Biochemist: The target is a DUF35 domain-containing protein from Bacillota.

Target sequence: MQKSIIRGYYEDLEQKKLIGKKCRKCGKITFPPTAICEHCGSREIDAFELSGEGELLFVSHSMAPPPNPRFNKIAPYAYGHVRLQEGVFVQGIITGVGIDPESLLEFYQKCPVKVVPDIIEAEGLSILAFKIK

Starting minibinder: EIFPFDEFEFLKHVAKTGAFRSFFRFRFRQYNYGEDLDDEEYEEKMRKFIKKYKKIIEEIRRLLQ

Computed backbone of the complex, before any changes:
Amino acid sequence: MQKSIIRGYYEDLEQKKLIGKKCRKCGKITFPPTAICEHCGSREIDAFELSGEGELLFVSHSMAPPPNPRFNKIAPYAYGHVRLQEGVFVQGIITGVGIDPESLLEFYQKCPVKVVPDIIEAEGLSILAFKIK
Amino acid sequence: EIFPFDEFEFLKHVAKTGAFRSFFRFRFRQYNYGEDLDDEEYEEKMRKFIKKYKKIIEEIRRLLQ
């Protein structure tokens, strides 16, 4: 069976690897990985490992209901917008942050804060998350 | 009252960084979490997802001017 980009993404996360694509034509990085460069449309893109280290720019409460019922067991959660040190914007669950309004406000006022990857699991698949460094 | 940490406020912050494509790729993967899609199926569902919310995206951009 041919390995899809989506299956590869989850397999890499299970191994604690954040694998995006770096375009040979424009030099820009796309994450999560795609079949074509999102910046210029080229298919000449190569796997590129990202550190996952960066800055949390903004945090929100999870959606209610969650985007997928498989997230019900981990909801509610904090969800963040992160700029990686490689210059790539990513989003993921933020672990270790309270989801009550007072906690979210306090943490919002501290952003940007440094984060590192904290890959978690729901229903047998890995989910990208970050924790405060 | 407005809860300033909801999905709409999150989108406004994402928009300020220009990271809408990243946001929709992550959200799309969340909606399709656990689906075993080949690359062609993925791209087709992604296209429909973006088309469905195009009006919402345009309105958010207009409001953030």

Structural biologist: Every structure and outcome here is a computed prediction, untested by experiment.

Biochemist: How would you classify the binder mutant with Arg25 to Gln, Phe26 to Tyr and Asp36 to Leu?

Structural biologist: As affinity-reducing in the prediction, with no reliable placement on the target. In the parent sequence, Arg25 in helix 2 and Asp36 in the following loop form salt bridges with target Glu38 and Arg7, while Phe26 lies against target Phe31, Pro32, Val90 and Leu128. Removing both charges and adding a hydroxyl to a greasy patch could each hurt.

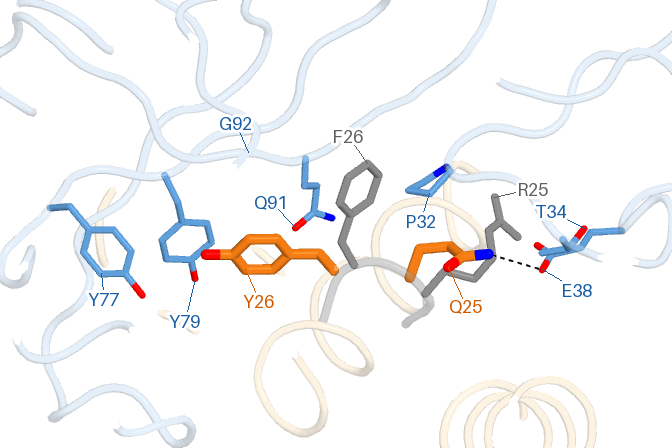
Phe26 to Tyr and Arg25 to Gln near target Pro32, Glu38 and Gln91, with old side chains gray, new ones orange and target residues blue. Only one of the repeated predictions is pictured each time, with dashes for its possible hydrogen bonds; a bond that most other predictions lack is treated as absent in the text.

Biochemist: Do Arg21 to Lys, Arg27 to Tyr and Asp36 to Lys leave binding intact?

Structural biologist: No, predicted binding is severely impaired, and the pose is uncertain. The two helix 2 arginines originally touch target Glu38 and Met63, respectively. Lys36 could turn the attraction to target Arg7 into repulsion, though its share of the damage is unknown.

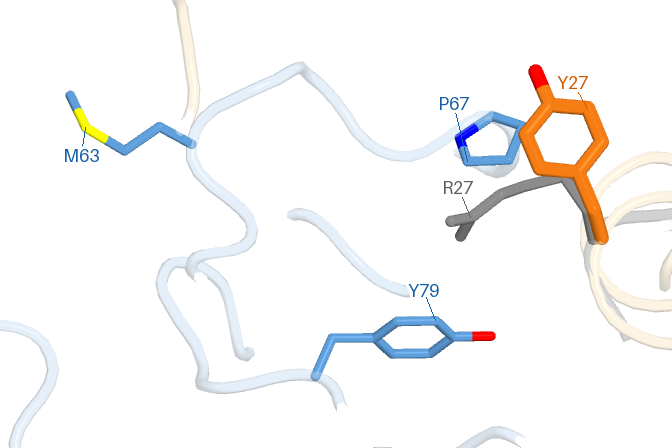
Arg27 to Tyr, with target Met63, Pro67 and Tyr79.

Biochemist: Should Glu35 to Lys be considered a gain-of-binding mutation?

Structural biologist: No, it is predicted to lose binding. Either side chain at this loop position only grazes target Ile6. Elsewhere, binder His13 replaces Thr17 in hydrogen bonding to target His81, and binder Tyr31 loses a backbone hydrogen bond to target Asn68. The effect may be indirect.

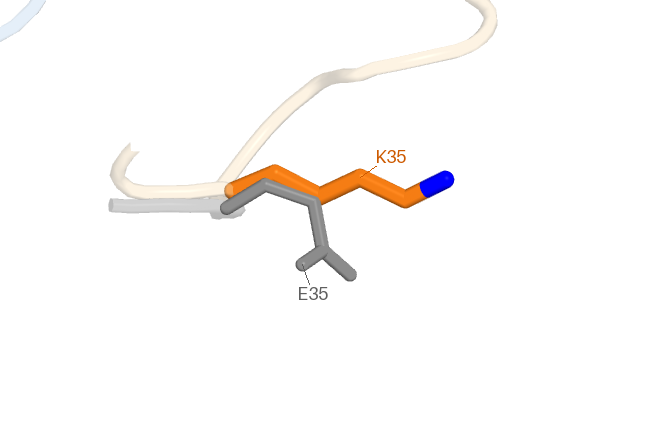
Glu35 to Lys, with no target residue close enough to draw.

Biochemist: Does Lys51 to Ile push affinity up or down?

Structural biologist: Neither direction, the model suggests. This helix 3 position has no lasting contact with the target either way. Binder Tyr33 loses two hydrogen bonds to the target backbone, apparently at little cost. The parent sequence stays.

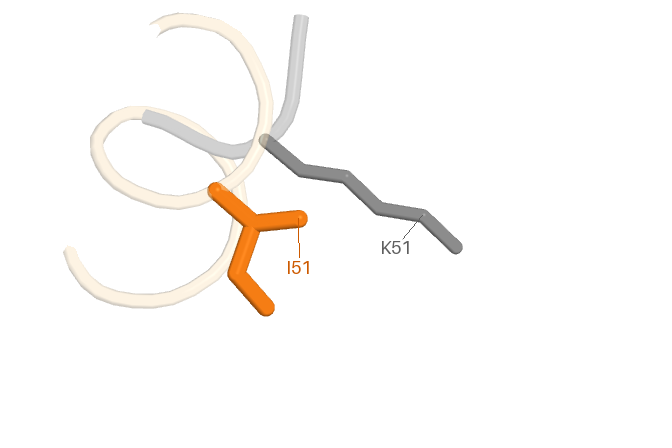
Lys51 to Ile, with no target residue within drawing range.

Biochemist: Do Glu7 to Gln, Phe23 to Met and Tyr33 to Leu make the binder stickier?

Structural biologist: No, less sticky in the prediction. Gln7 in helix 1 still touches target Met63, and Met23 in helix 2 adds a backbone hydrogen bond to target Gln91. In the loop, Leu33 keeps much of the tyrosine's packing but cannot replace its hydrogen bonds to the backbone of target Ala122 and Leu125. Those seemed dispensable in the previous mutant, so the cause remains unclear.

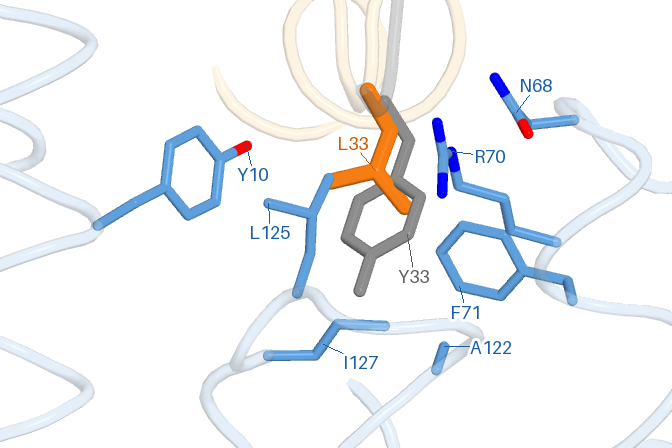
Tyr33 to Leu among target Tyr10, Arg70, Phe71, Ala122 and Leu125.

Biochemist: Could Arg21 to Val boost affinity?

Structural biologist: No, it is expected to reduce binding. Arginine rests against target Glu38, which valine scarcely reaches. A long, positive side chain probably suits this acidic neighbor better.

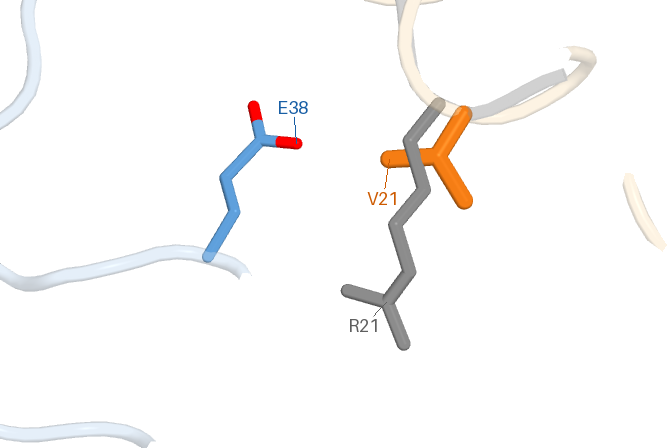
Arg21 to Val beside target Glu38.

Biochemist: How would you classify Ala19 to Lys, Arg29 to Ile and Gln30 to Glu together?

Structural biologist: As affinity-enhancing in the prediction, and this becomes the parent sequence. In helix 2, Glu30 forms a salt bridge with target Arg70 and side-chain hydrogen bonds with Tyr10 and Asn68, all absent with glutamine. Ile29 gives up arginine's hydrogen bond to the target Pro33 backbone but adds target Tyr10 to its packing against Tyr9 and Pro32. Lys19, in a loop, touches target Phe89 as alanine does. Matching charge and hydrophobic surface plausibly helps, but no single mutation can take the credit.

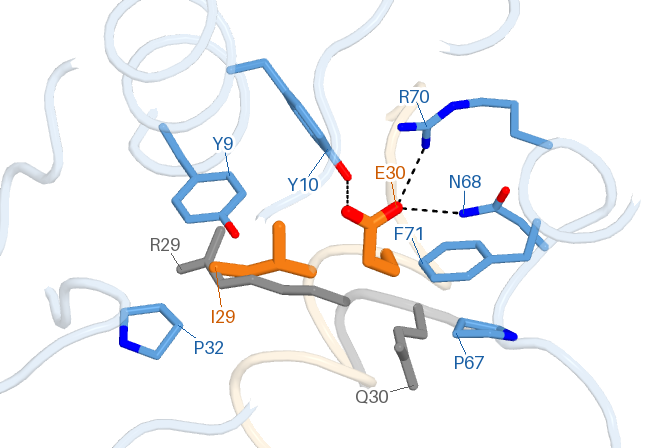
Gln30 to Glu and Arg29 to Ile, with target Tyr9, Tyr10, Pro32, Asn68 and Arg70.

Biochemist: Does binding survive Val14 to Ala, Arg25 to Lys and Ile29 to Glu?

Structural biologist: It is predicted to suffer badly, with no dependable pose. Val14 in helix 1 only brushes target His81 to begin with. Likelier causes are a charge at position 29, against the target's tyrosines and proline, or the loss of Arg25's guanidinium, which links target Glu38 and the Pro32 backbone.

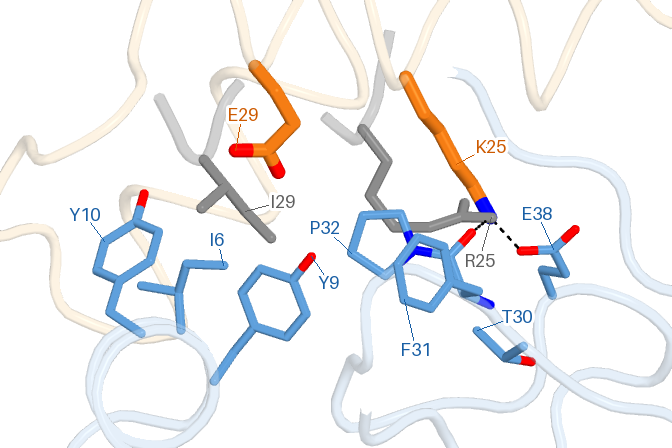
Arg25 to Lys and Ile29 to Glu, with target Tyr9, Tyr10, Pro32 and Glu38.

Biochemist: Is Ile2 to Val a gain-of-binding mutation?

Structural biologist: No, predicted binding is neutral, so Ile2 stays. Near the binder's N terminus, it skims target Pro101, and valine loses only that marginal contact.

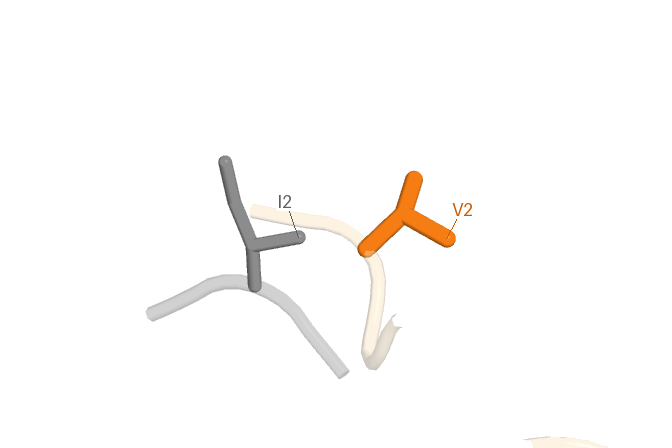
Ile2 to Val, with no target residue near enough to show.

Biochemist: Which way do Arg25 to Tyr, Arg27 to Asn and Glu30 to Arg move affinity?

Structural biologist: Sharply down in the prediction, and the binder shifts position. Tyr25 still touches target Pro32 but has no salt bridge to Glu38. Asn27 loses arginine's contacts with target Pro65 and Pro67. Arg30 keeps only target Phe71, and its charge is presumably unwelcome near target Arg70.

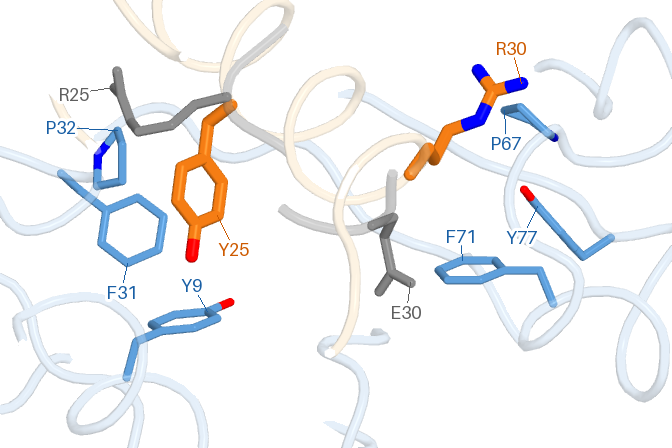
Glu30 to Arg and Arg25 to Tyr near target Pro32, Pro67 and Phe71, with the old binder laid onto the new pose.

Biochemist: Is the binder stickier with Phe23 to Ile, Ile29 to Ala and Glu35 to Gly?

Structural biologist: No, it is modelled as less sticky. Ile23 trades target Met63 for His81, Phe89 and Val90, while position 35 remains peripheral. Ala29 loses the packing against target Tyr9, Tyr10 and Pro32, and binder Glu30 loses its hydrogen bond to that Tyr10. The hydrophobic patch may need more than a methyl group.

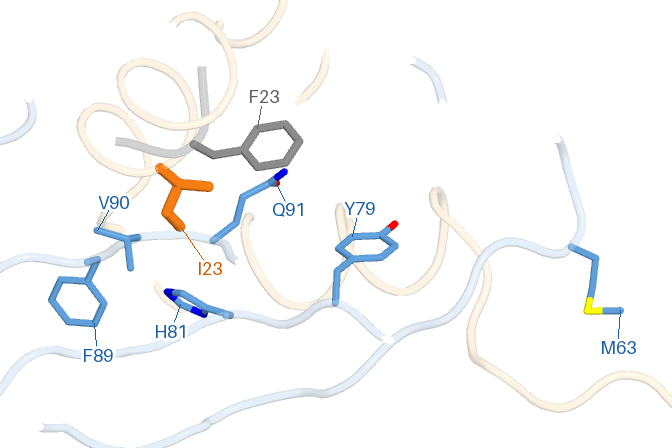
Phe23 to Ile, with target Met63, His81, Phe89, Val90 and Gln91.

Biochemist: Could Phe23 to Tyr, Asp39 to Glu and Glu43 to Asp boost binding?

Structural biologist: No, they are predicted to reduce it. Tyr23 keeps target Gln91 but loses Met63. In helix 3, Glu39 retains the hydrogen bond to target Gln2, and the shorter Asp43 still bonds to the backbone of target Ala35 and Ile36 but stops packing against Ile36. These small differences don't clearly explain the decline.

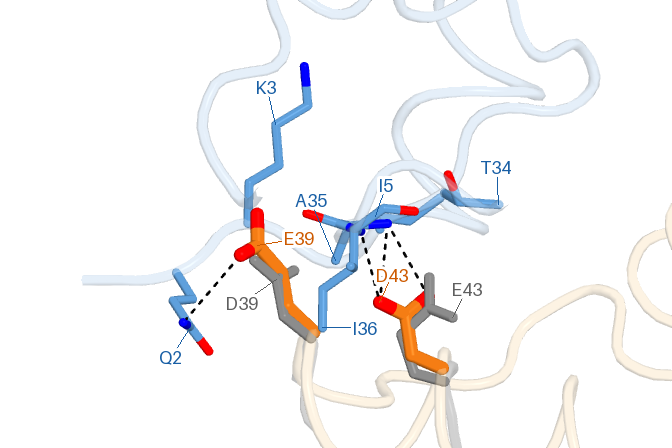
Glu43 to Asp and Asp39 to Glu, with target Gln2, Ala35 and Ile36.

Biochemist: How would you classify Arg25 to Trp?

Structural biologist: As strongly affinity-reducing in the prediction. Tryptophan lies against target Tyr9, Phe31 and Pro32, but the Glu38 salt bridge and the Pro32 backbone hydrogen bond disappear. The pose shifts, and even distant binder Phe5 loses its backbone bond to target His61. This lone mutation suggests that aromatic bulk cannot replace arginine's polar anchoring.

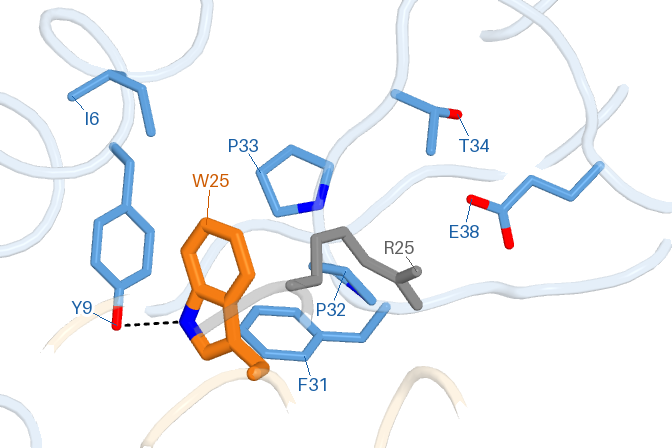
Arg25 to Trp, with target Tyr9, Phe31, Pro32 and Glu38.

Biochemist: Do Arg27 to Leu, Tyr31 to Trp and Tyr42 to Gly leave binding intact?

Structural biologist: No, they impair predicted binding. Leu27 and Trp31 both stay against target Pro67, with leucine losing a hydrogen bond to the target backbone and tryptophan gaining one. In helix 3, Gly42 forfeits tyrosine's packing on target Ile5, Ile6 and Thr34 and its bond to the Pro33 backbone. Glycine may also loosen the helix.

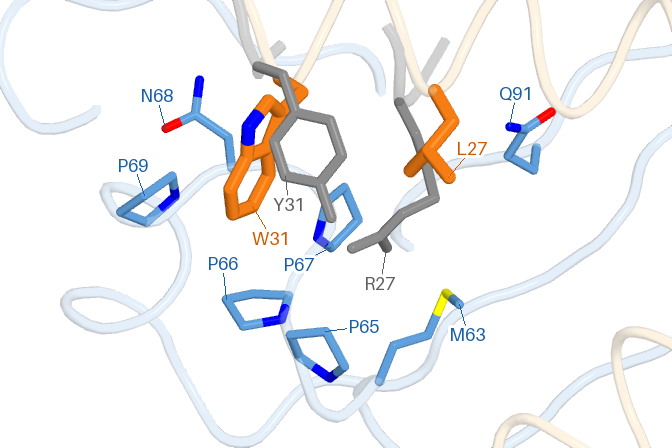
Arg27 to Leu and Tyr31 to Trp beside target Pro65, Pro66 and Pro67.

Biochemist: Should Glu43 to Met count as a gain of binding?

Structural biologist: No, computed binding is about level, and Glu43 stays. Methionine gives up the hydrogen bonds to the backbone of target Ala35 and Ile36, but packs against both and adds Thr34. Packing may compensate for the lost bonds.

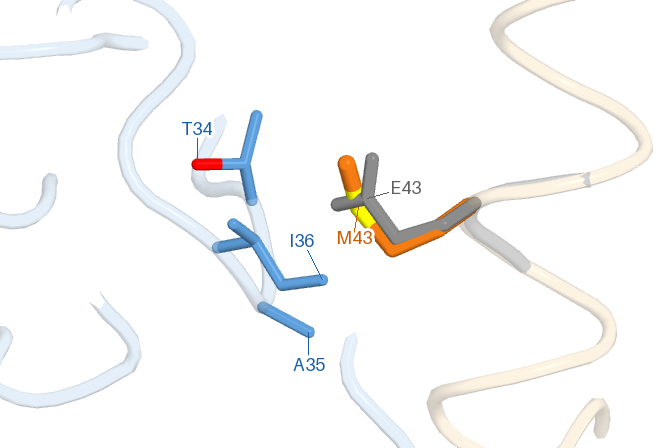
Glu43 to Met, with target Thr34, Ala35 and Ile36.

Biochemist: What is your opinion of Phe23 to Met alone: affinity up or down?

Structural biologist: Up, in the prediction, so Met23 joins the parent sequence. It keeps the packing on target Gln91 but loses the backbone bond to it and the contact with target Met63. Elsewhere, binder Phe5, Glu7 and Lys19 gain hydrogen bonds to target Ser60, Tyr79 and His81, respectively, while some others lapse. A flexible, unbranched side chain may let the helices settle better. The earlier mutant containing Met23 may have suffered from its other mutations or its different parent sequence.

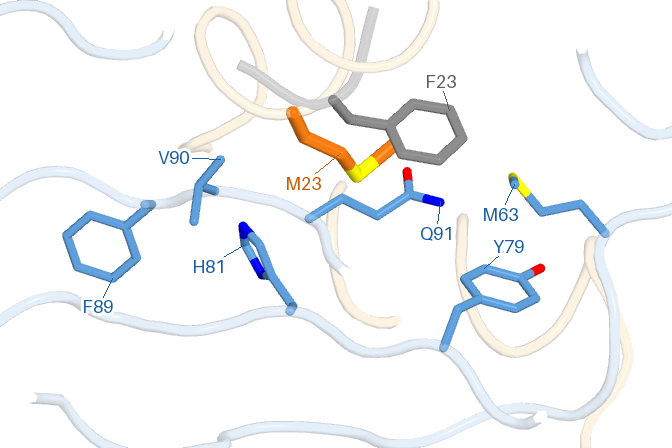
Phe23 to Met, with target Met63, Tyr79, His81 and Gln91.

Biochemist: Does Tyr42 to Phe make the binder stickier?

Structural biologist: No, it is predicted to be far less sticky. Without the hydroxyl, the hydrogen bond to the target Pro33 backbone is gone, and the ring keeps target Ile6 but loses Ile5. That bond probably holds the ring in place.

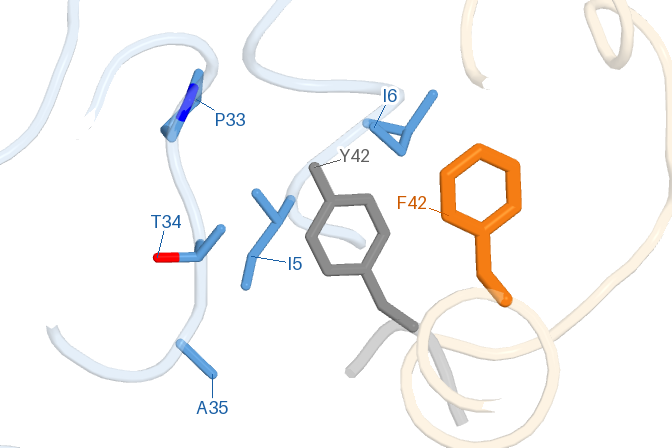
Tyr42 to Phe, with target Ile5, Ile6 and Pro33.

Biochemist: Could Tyr31 to Phe boost affinity?

Structural biologist: No, it is expected to reduce binding greatly. At the end of helix 2, phenylalanine keeps target Pro67 and adds Met63 and a backbone bond to Asn68. Far away, binder Phe3 loses target Pro101 and Leu104. Tyr31's hydroxyl has no evident target partner, so the local contacts don't explain this result.

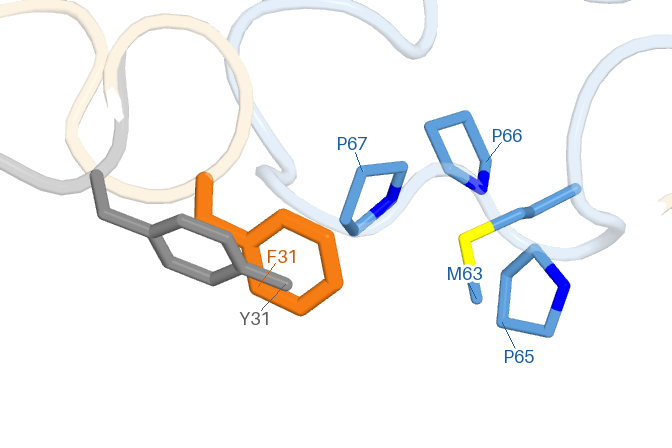
Tyr31 to Phe, with target Met63, Pro65, Pro66 and Pro67.

Biochemist: How would you classify His13 to Phe, Thr17 to Asn and Arg25 to Lys?

Structural biologist: As strongly affinity-reducing in the prediction. In helix 1, Phe13 keeps target Phe58 but loses Leu57 and the hydrogen bond to His81, from which Asn17 also disengages. Lys25 preserves the salt bridge to target Glu38 but loses Thr34 and the bond to the Pro32 backbone. Charge alone may be insufficient there, although the helix 1 losses could matter as much.

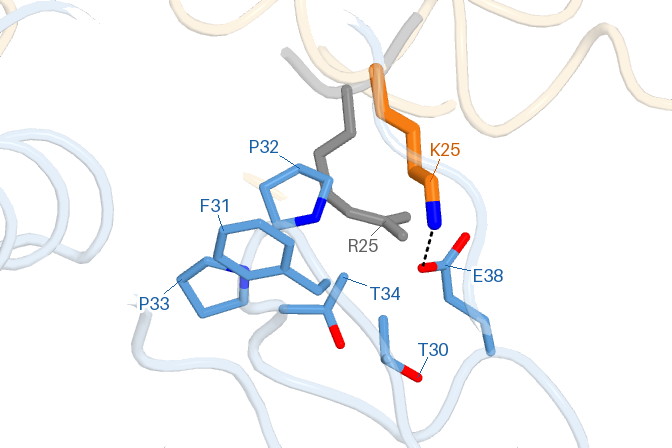
Arg25 to Lys, with target Pro32, Thr34 and Glu38.

Biochemist: Which design comes out best overall?

Structural biologist: The one carrying Ala19 to Lys, Phe23 to Met, Arg29 to Ile and Gln30 to Glu. It is predicted to bind far better than the starting design, with a confidently modelled interface.

Final sequence: EIFPFDEFEFLKHVAKTGKFRSMFRFRFIEYNYGEDLDDEEYEEKMRKFIKKYKKIIEEIRRLLQ

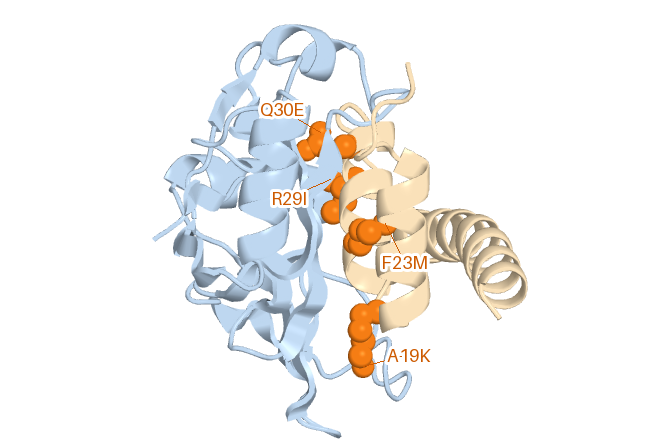
The final complex, with the target pale blue, the binder pale orange and side chains that differ from the start as orange spheres.

Biochemist: So what does this target want from a binder?

Structural biologist: The predictions favor hydrophobic packing held in place by specific polar bonds. Binder Phe3, Phe5 and Phe10, never mutated, cover the surface around target Phe58, His61, Tyr79 and Leu104, while His13 bonds to target His81.

In helix 2, they favor arginines at 21 and 25 facing target Glu38, and flexible methionine at 23 against target Gln91. With less certainty, since these changed only in combinations, they favor phenylalanine at 26, a sizeable hydrophobic residue at 29 against target Tyr9 and Tyr10, and acids at 30 and 36 opposite target Arg70 and Arg7. Tyrosine is preferred at 42, where it bonds to the target backbone, and at 31, for less obvious reasons.

The changes to avoid are replacing Arg25, removing either of those tyrosine hydroxyls, and putting positive charge at 30, 35 or 36. Positions 2, 43 and 51 look more forgiving, at least for the single substitutions tried.